# Mutating an antibody Fv against a Clostridium carrier domain-containing protein

The target was a carrier domain-containing protein from an unclassified Clostridium: MEKDAKGKVMETTQDKVVKMIMEAMDSEISENEIREDTNLFEDLEIDSVTILDIVSRVEEEWEISLTDYPELLDEMETVSTFVAFLEKISGGE

The starting Fv, numbered sequentially along each chain, was: VH: QVQLVQSGAEVKKPGSSVKVSCKASGGRFELSLISWVRQAPGQGLEWMGSIILIIGFTNYAQKFQGRVTITADESTSTAYMELSSLRSEDTAVYYCARYIPPDTAHWGQGTLVTVSS VL: DIQMTQSPSSVSASVGDRVTITCRASQGVSKLFNWYQQKPGKAPKLLIYATDQLVSGVPSRFSGSGSGTDFTLTISSLQPEDFATYYCQQLSYYLTFGQGTKVEIK

Co-folded model of the target and the binder:
């Protein structure tokens, strides 16, 4: 767990992404079922509305526009690729 | 203001295809889910499929898999639905609906497609 | 596929009546759940989104509730303009609609 300059526990990018996936799926999936190599489309079978919900939450949380990134579909393939992508373009904000 | 304007009514023969357009205005087009829903005379609403515009991801109802194709053109803010191998039971009003997170669905005016021999 | 079963299929009611429409999913769905009103010859109109959120401009006599498999639309005091067909829709899996409930004048 990461901590801020005052020693408080911070949510990591992966923690936020996993939480958003679980919330978008109405907690029908446990945290243990979501691993770094989990494929969002094939393993979790997330449908179109849920994917849009996740994208919307990400844009609000990080205050970014994902329309600038034509590679987005490929970067959302797994949890780890998506997390790495978000950290790359936003620095965690 | 969010508005969806669909192409005009069509009369088709069995075995042919139809392509209905849905031009969107207002809001961020790319942050939309565009869904296609049909309604046969005297019947309920039937979801056909959708596209998530920002990633270009499509999803189709099992009933229409292989016959429906949903696409979009971001430069014209227009979505399309093409239904092939038409039959008389495909006679319906076809709606596009735009879902903009977090909260709203906006509907086009509907396009009557009549399939007759 | 998730089946959405609305009850009743139709209701005959008078102005001022309380009308309750229920929708049951064949398996649990999220709170991404909508209610629509449709009048003959018109596109459906969104009334309630996210289970219980009233669309701006929709009268407060409409309310929604529910979770899991059971969802309810309530019209607390039916008005002449409320005679229409109502549809539920779940948005978790395949955006499935209920079959509709026709509210008719008694």
């Amino acid at each position: 767990m990461e901590k801020d300059a005052k020693g408080k526990v911070m949510e990591t990018t992966q923690d936020k992404v996993v939480k958003m996936i679980m919330e978008a799926m109405d907690s029908e999936i446990s945290e243990n079922e979501i691993r770094e190599d989990t494929n969002l489309f094939e393993d979790l079978e997330i449908d179109s509305v849920t994917i849009l919900d996740i994208v919307s939450r990400v844009e609000e949380e990080w205050e970014i526009s994902l329309t600038d990134y034509p590679e987005l579909l490929d970067e959302m393939e797994t949890v780890s690729t998506f997390v790495a992508f978000l950290e790359k373009i936003s620095g965690g904000e | 203001q969010v508005q969806l304007v669909q192409s005009g009514a069509e009369v088709k023969k069995p075995g042919s295809s139809v392509k209905v357009s849905c031009k969107a205005s207002g809001g961020r087009f790319e942050l939309s889910l565009i869904s296609w829903v049909r309604q046969a005379p005297g019947q309920g609403l039937e979801w056909m499929g959708s596209i998530i515009l920002i990633i270009g991801f499509t999803n189709y109802a099992q009933k229409f898999q292989g016959r429906v194709t949903i696409t979009a053109d971001e430069s014209t803010s227009t979505a399309y639905m093409e239904l092939s191998s038409l039959r008389s039971e495909d006679t319906a009003v076809y709606y596009c609906a735009r879902y903009i997170p977090p909260d709203t669905a906006h509907w086009g005016q509907g396009t009557l497609v009549t399939v007759s021999s | 596929d998730i089946q959405m079963t609305q009850s009743p299929s139709s209701v005959s009611a008078s102005v001022g009546d309380r009308v309750t429409i229920t929708c049951r999913a064949s398996q649990g769905v999220s709170k991404l759940f909508n209610w629509y009103q449709q009048k003959p010859g018109k596109a459906p109109k969104l009334l309630i989104y996210a289970t219980d959120q009233l669309v701006s401009g929709v009268p407060s006599r409409f309310s929604g509730s529910g979770s899991g498999t059971d969802f309810t639309l309530t019209i607390s005091s039916l008005q002449p303009e409320d005679f229409a067909t109502y549809y539920c829709q779940q948005l978790s899996y395949y955006l499935t609609f209920g079959q509709g409930t026709k509210v008719e004048i008694k």

All structures and binding effects described here were computed, and none was measured.

## Heavy R28N

Heavy R28N was predicted to be harmful. It replaced a long, positively charged CDR-H1 side chain with a short, neutral amide. Neither the starting Fv nor the mutant could be placed reliably on the target, so no contact explained the drop. The starting sequence remained the working design.

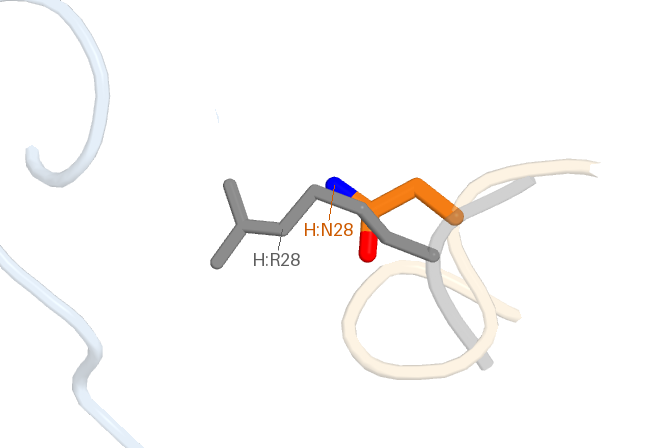
Heavy R28N, with the old binder laid onto the new pose, the old side chain gray and the new one orange; no target residue, otherwise blue, is near enough to appear. Dashes in these pictures mark polar contacts in a single prediction; the text goes by what most predictions agree on, which may be fewer bonds.

## Light L91M

Light L91M was predicted to be harmless, though it offered no gain. Methionine kept this CDR-L3 position hydrophobic while making it more flexible. The binding mode stayed uncertain, and the mutation was not kept.

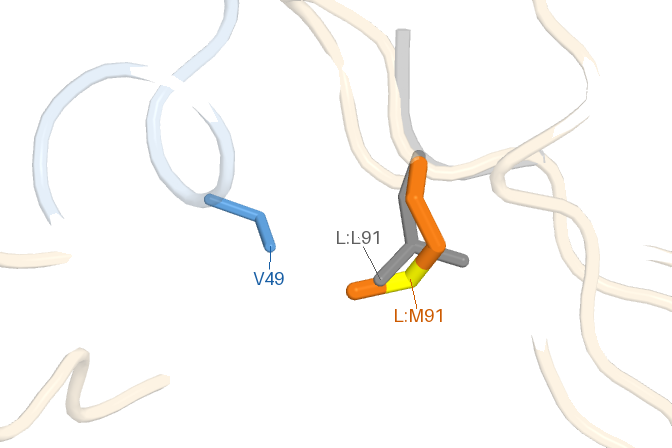
Light L91M near target V49, with the old binder laid onto the new pose.

## Heavy S32D

The heavy S32D mutant was predicted to bind worse. Adding a negative charge to CDR-H1 may have been unfavorable against such an acidic target, but without a dependable model of the complex this was only a guess. Serine stayed.

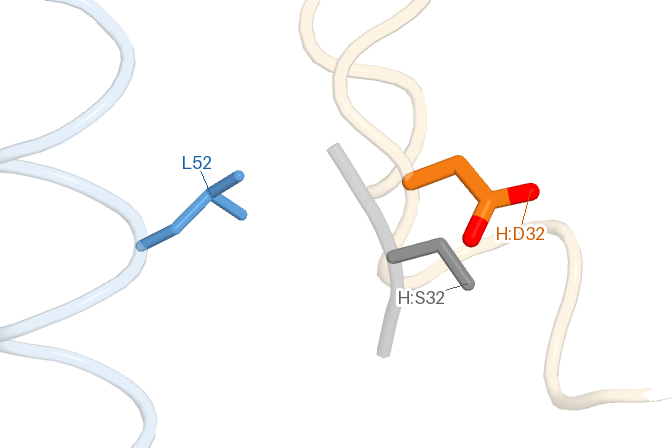
Heavy S32D beside target L52.

## Heavy L33Y

Heavy L33Y was expected to reduce affinity. Tyrosine brought a larger, rigid ring and a hydroxyl to CDR-H1. The pose was unresolved with either residue, leaving the cause unknown, and leucine was retained.

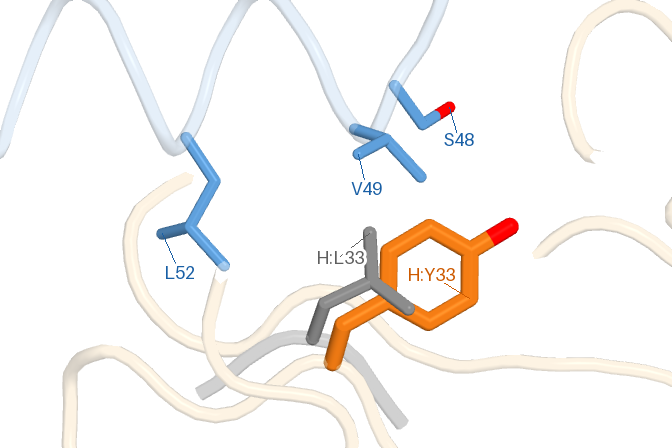
Heavy L33Y with target S48, V49 and L52.

## Heavy L31Y + heavy I55F

Together, heavy L31Y + heavy I55F were expected to hurt. They exchanged aliphatic side chains for aromatic ones in CDR-H1 and CDR-H2. No trustworthy interface emerged, and the loss could not be assigned to either mutation. Both were dropped.

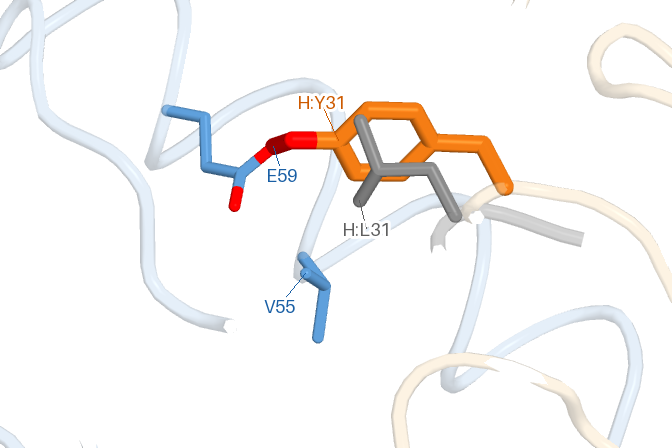
Heavy L31Y with target V55 and E59.

## Heavy I52L

Heavy I52L was predicted to be helpful. Where the isoleucine version had no settled position on the target, the mutant docked with its new CDR-H2 leucine against target S48, I51 and L52, a largely hydrophobic stretch of helix.

The two side chains are the same size, but isoleucine branches next to the backbone and leucine one carbon farther out. That change of shape may have let the loop fit the helix more closely. This mutant became the working design.

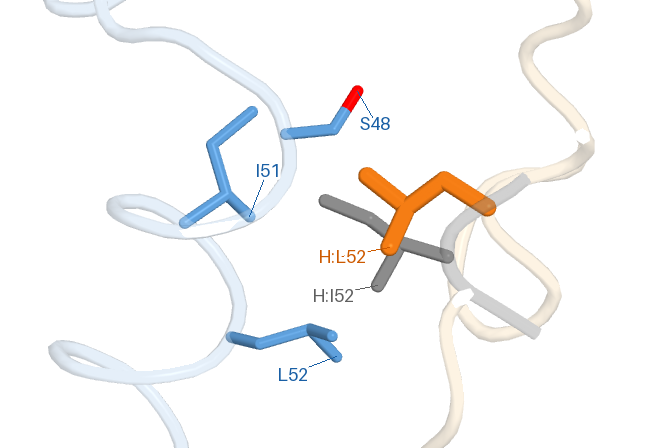
Heavy I52L with target S48, I51 and L52.

## Heavy R28P

Heavy R28P was predicted to be very harmful. In the working design, this CDR-H1 arginine formed a salt bridge with target E59 and hydrogen bonds with target S65 and T67. With proline, the complex could no longer be modelled reliably.

Proline's side chain can make none of those bonds, and it constrains the backbone. Since asparagine had also fared worse here, arginine's reach and charge probably mattered. It was retained.

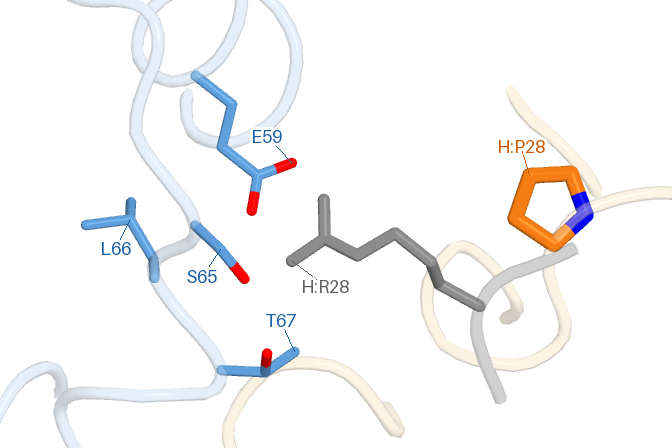
Heavy R28P with target E59, S65, L66 and T67.

## Light L32K

Light L32K was expected to enhance affinity. The CDR-L1 leucine had touched only target V49. Lysine kept that contact, added one with target T50, formed salt bridges with target D26 and D53, and hydrogen-bonded to the backbone of target A24. Its neighbor, light K31, also gained packing and a backbone hydrogen bond with target E28.

Lysine appeared to suit this site because its hydrocarbon stem could stand in for leucine while its charged tip reached the acids beyond. The mutation joined heavy I52L in the working design.

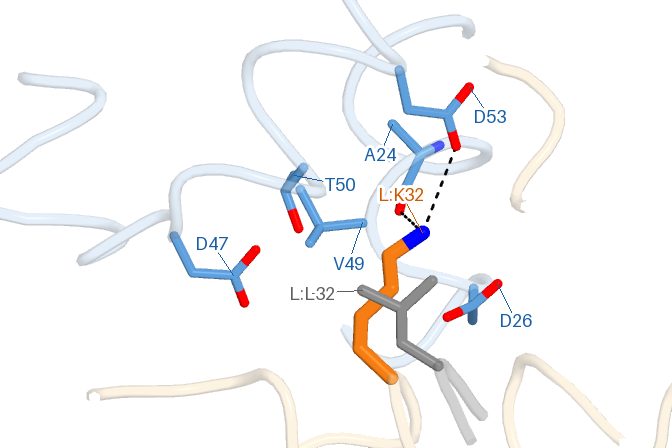
Light L32K with target A24, D26, D47, V49, T50 and D53.

## Heavy L33P

Much worse binding was predicted for heavy L33P. The CDR-H1 leucine had rested against target S48, whereas the proline mutant had no well-defined binding mode. Proline lacks a backbone NH and may have distorted the end of the loop. Taken with the earlier tyrosine result, this suggested that the position was sensitive to shape. Leucine stayed.

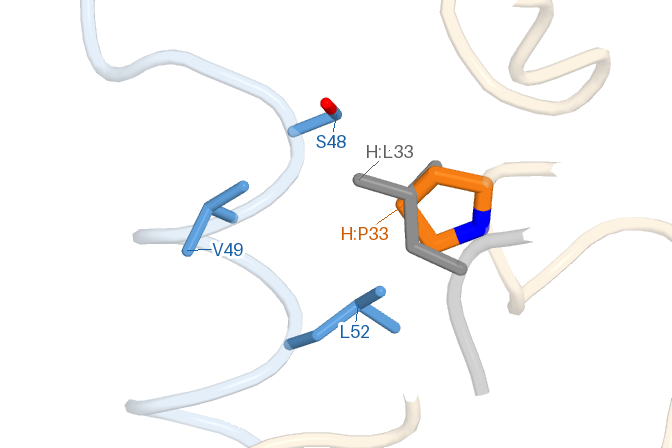
Heavy L33P with target S48, V49 and L52.

## Heavy N59L + light L91F

Heavy N59L + light L91F were expected to reduce affinity sharply. Heavy N59, in CDR-H2, had only grazed target S48, while light L91, in CDR-L3, had lain against target V49. After the double mutation, the Fv's placement became uncertain.

The phenylalanine may have crowded the interface in a way the more flexible methionine had not, or the polar asparagine may have been needed. The pair could not distinguish these explanations, and neither mutation was kept.

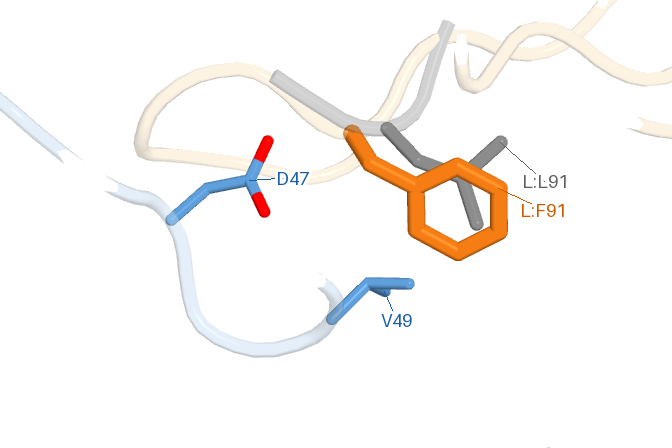
Light L91F with target D47 and V49.

## Heavy F57V + light S92Y

Heavy F57V + light S92Y were predicted to leave binding about the same. In CDR-H2, phenylalanine had reached target L73, but the shorter valine made no lasting target contact. In CDR-L3, serine had merely brushed target D47, whereas tyrosine leaned on it and hydrogen-bonded to target E45. Light K32 also gained packing with target D26.

The light-chain gains may have offset the heavy-chain loss, or both may have been minor. The working design was unchanged.

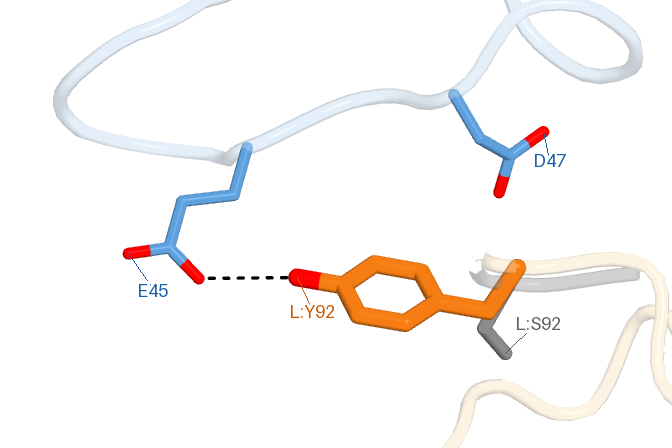
Light S92Y with target E45 and D47.

## Heavy I55F + light S30K

The heavy I55F + light S30K mutant was predicted to bind far better. In CDR-H2, isoleucine had contacted only target L73, while phenylalanine spanned target I51, L72 and L73. In CDR-L1, serine had made glancing contacts with target E28 and D47, and lysine made similarly faint ones with target E28, L44 and E45. Light L91 lost its contact with target V49.

The ring plausibly covered more of the hydrophobic patch, and the lysine may have added attraction to nearby acids without forming a salt bridge. Neither was tested alone, so the credit belonged to the pair. Heavy I55F had earlier been part of a losing mutant, but with a different partner and background. Both mutations entered the working design.

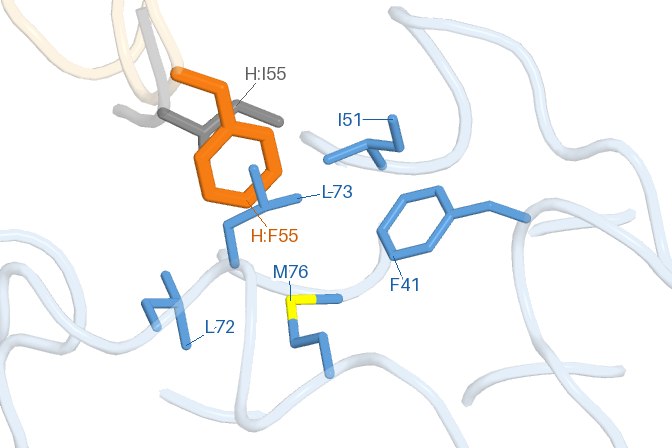
Heavy I55F with target F41, I51, L72, L73 and M76.

## Light K31L

Light K31L was expected neither to help nor to hurt. Like lysine, the leucine at this CDR-L1 position sat against target D26 and E28 and made a backbone hydrogen bond to the latter. These contacts did not require a charged tip, which likely explained the tolerance. With nothing gained, lysine stayed.

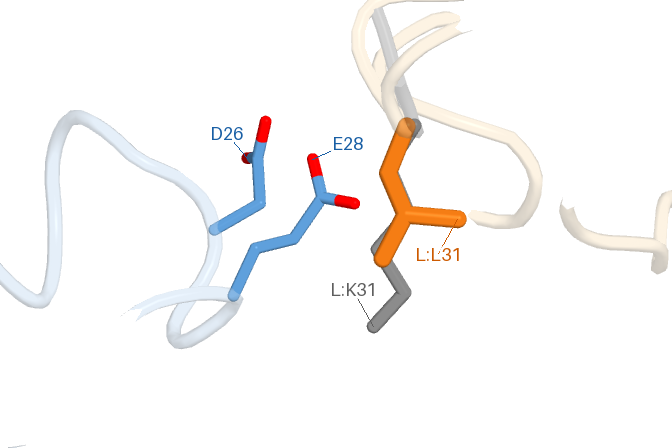
Light K31L with target D26 and E28.

## Heavy L52S + heavy I54F

Heavy L52S + heavy I54F, both in CDR-H2, were expected to hurt. The small, polar serine lost leucine's contacts with target S48, I51 and L52. Phenylalanine kept isoleucine's contacts with target V55, T67 and L72 and added target L52 and L73.

The surroundings shifted too. Heavy F55 picked up target S48 and L52 but lost target L72, and heavy P101 gained a backbone hydrogen bond to target S56. Heavy E30 and heavy L33 lost their packing with target T67 and S48, respectively. Removing the well-seated leucine may have outweighed the gains, although the ring could also have contributed to the decline. Both mutations were discarded.

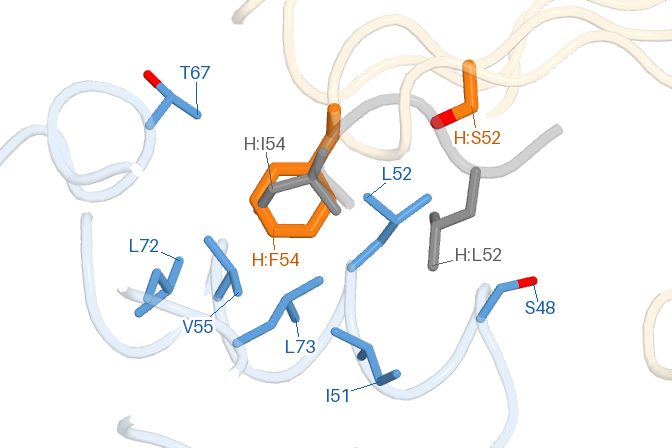
Heavy L52S + heavy I54F with target S48, I51, L52, V55, T67, L72 and L73.

## Heavy L33I

Heavy L33I was predicted to be harmless but no improvement. Isoleucine extended this CDR-H1 position's contacts from target S48 to target V49 and L52. Heavy F55 also reached target M76, heavy F57 reached target I51, and light K30 settled against target E28. Meanwhile, light K31 lost its packing with target E28, and light K32 with target T50.

Unlike tyrosine or proline, isoleucine preserved leucine's size and aliphatic character, which probably made it acceptable. The extra contacts brought no predicted benefit, and the mutation was not kept.

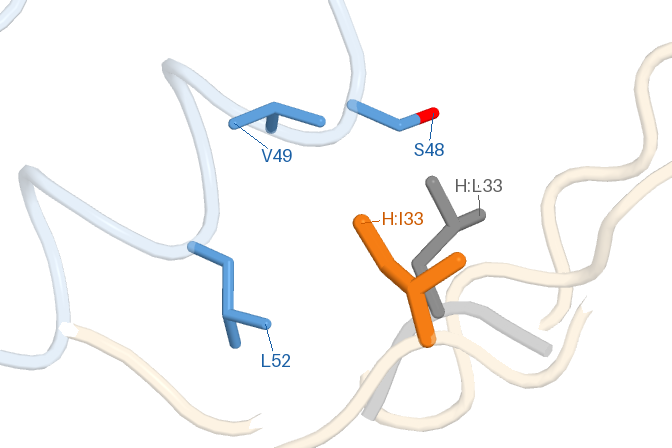
Heavy L33I with target S48, V49 and L52.

## The final design

The best design carried heavy I52L + heavy I55F + light S30K + light L32K. It was predicted to bind far better than the starting Fv, with a confidently modelled interface.

Its sequence was: VH: QVQLVQSGAEVKKPGSSVKVSCKASGGRFELSLISWVRQAPGQGLEWMGSILLIFGFTNYAQKFQGRVTITADESTSTAYMELSSLRSEDTAVYYCARYIPPDTAHWGQGTLVTVSS VL: DIQMTQSPSSVSASVGDRVTITCRASQGVKKKFNWYQQKPGKAPKLLIYATDQLVSGVPSRFSGSGSGTDFTLTISSLQPEDFATYYCQQLSYYLTFGQGTKVEIK

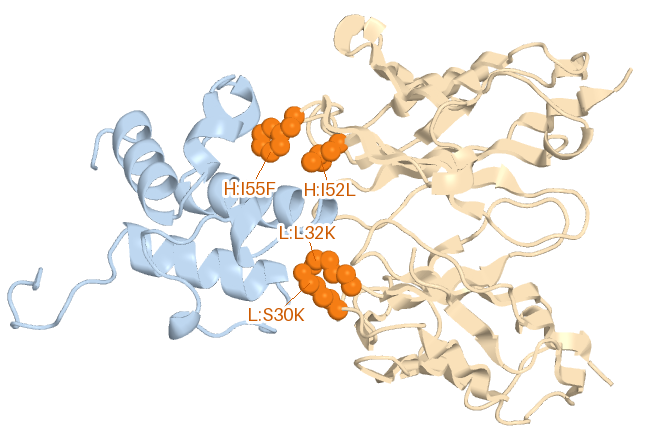
The final complex, with the target pale blue, the binder pale orange and the side chains that differ from the start as orange spheres.

## What the predictions favor

The predictions favor a hydrophobic center facing target V49, I51, L52, V55, L72 and L73. Leucine suits heavy 52, and a medium aliphatic side chain suits heavy 33. Heavy L31, I54, F55, F57 and P101 complete the packing, while heavy Y99 combines packing with a hydrogen bond to target D53. The support for phenylalanine at heavy 55 comes only in combination with lysine at light 30.

Around that center, the models favor long, positive side chains that reach the target's acids: arginine at heavy 28 for target E59, and lysine at light 32 for target D26 and D53. Heavy E30 adds a hydrogen bond to target T67. Light 31 contributes through its backbone and packing, and accepts lysine or leucine.

The predictions argue against asparagine or proline at heavy 28 and proline at heavy 33, and, with less structural support, against aspartate at heavy 32 and tyrosine at heavy 33. They also disfavor heavy N59L + light L91F and heavy L52S + heavy I54F as pairs, and, on the starting sequence, heavy L31Y + heavy I55F.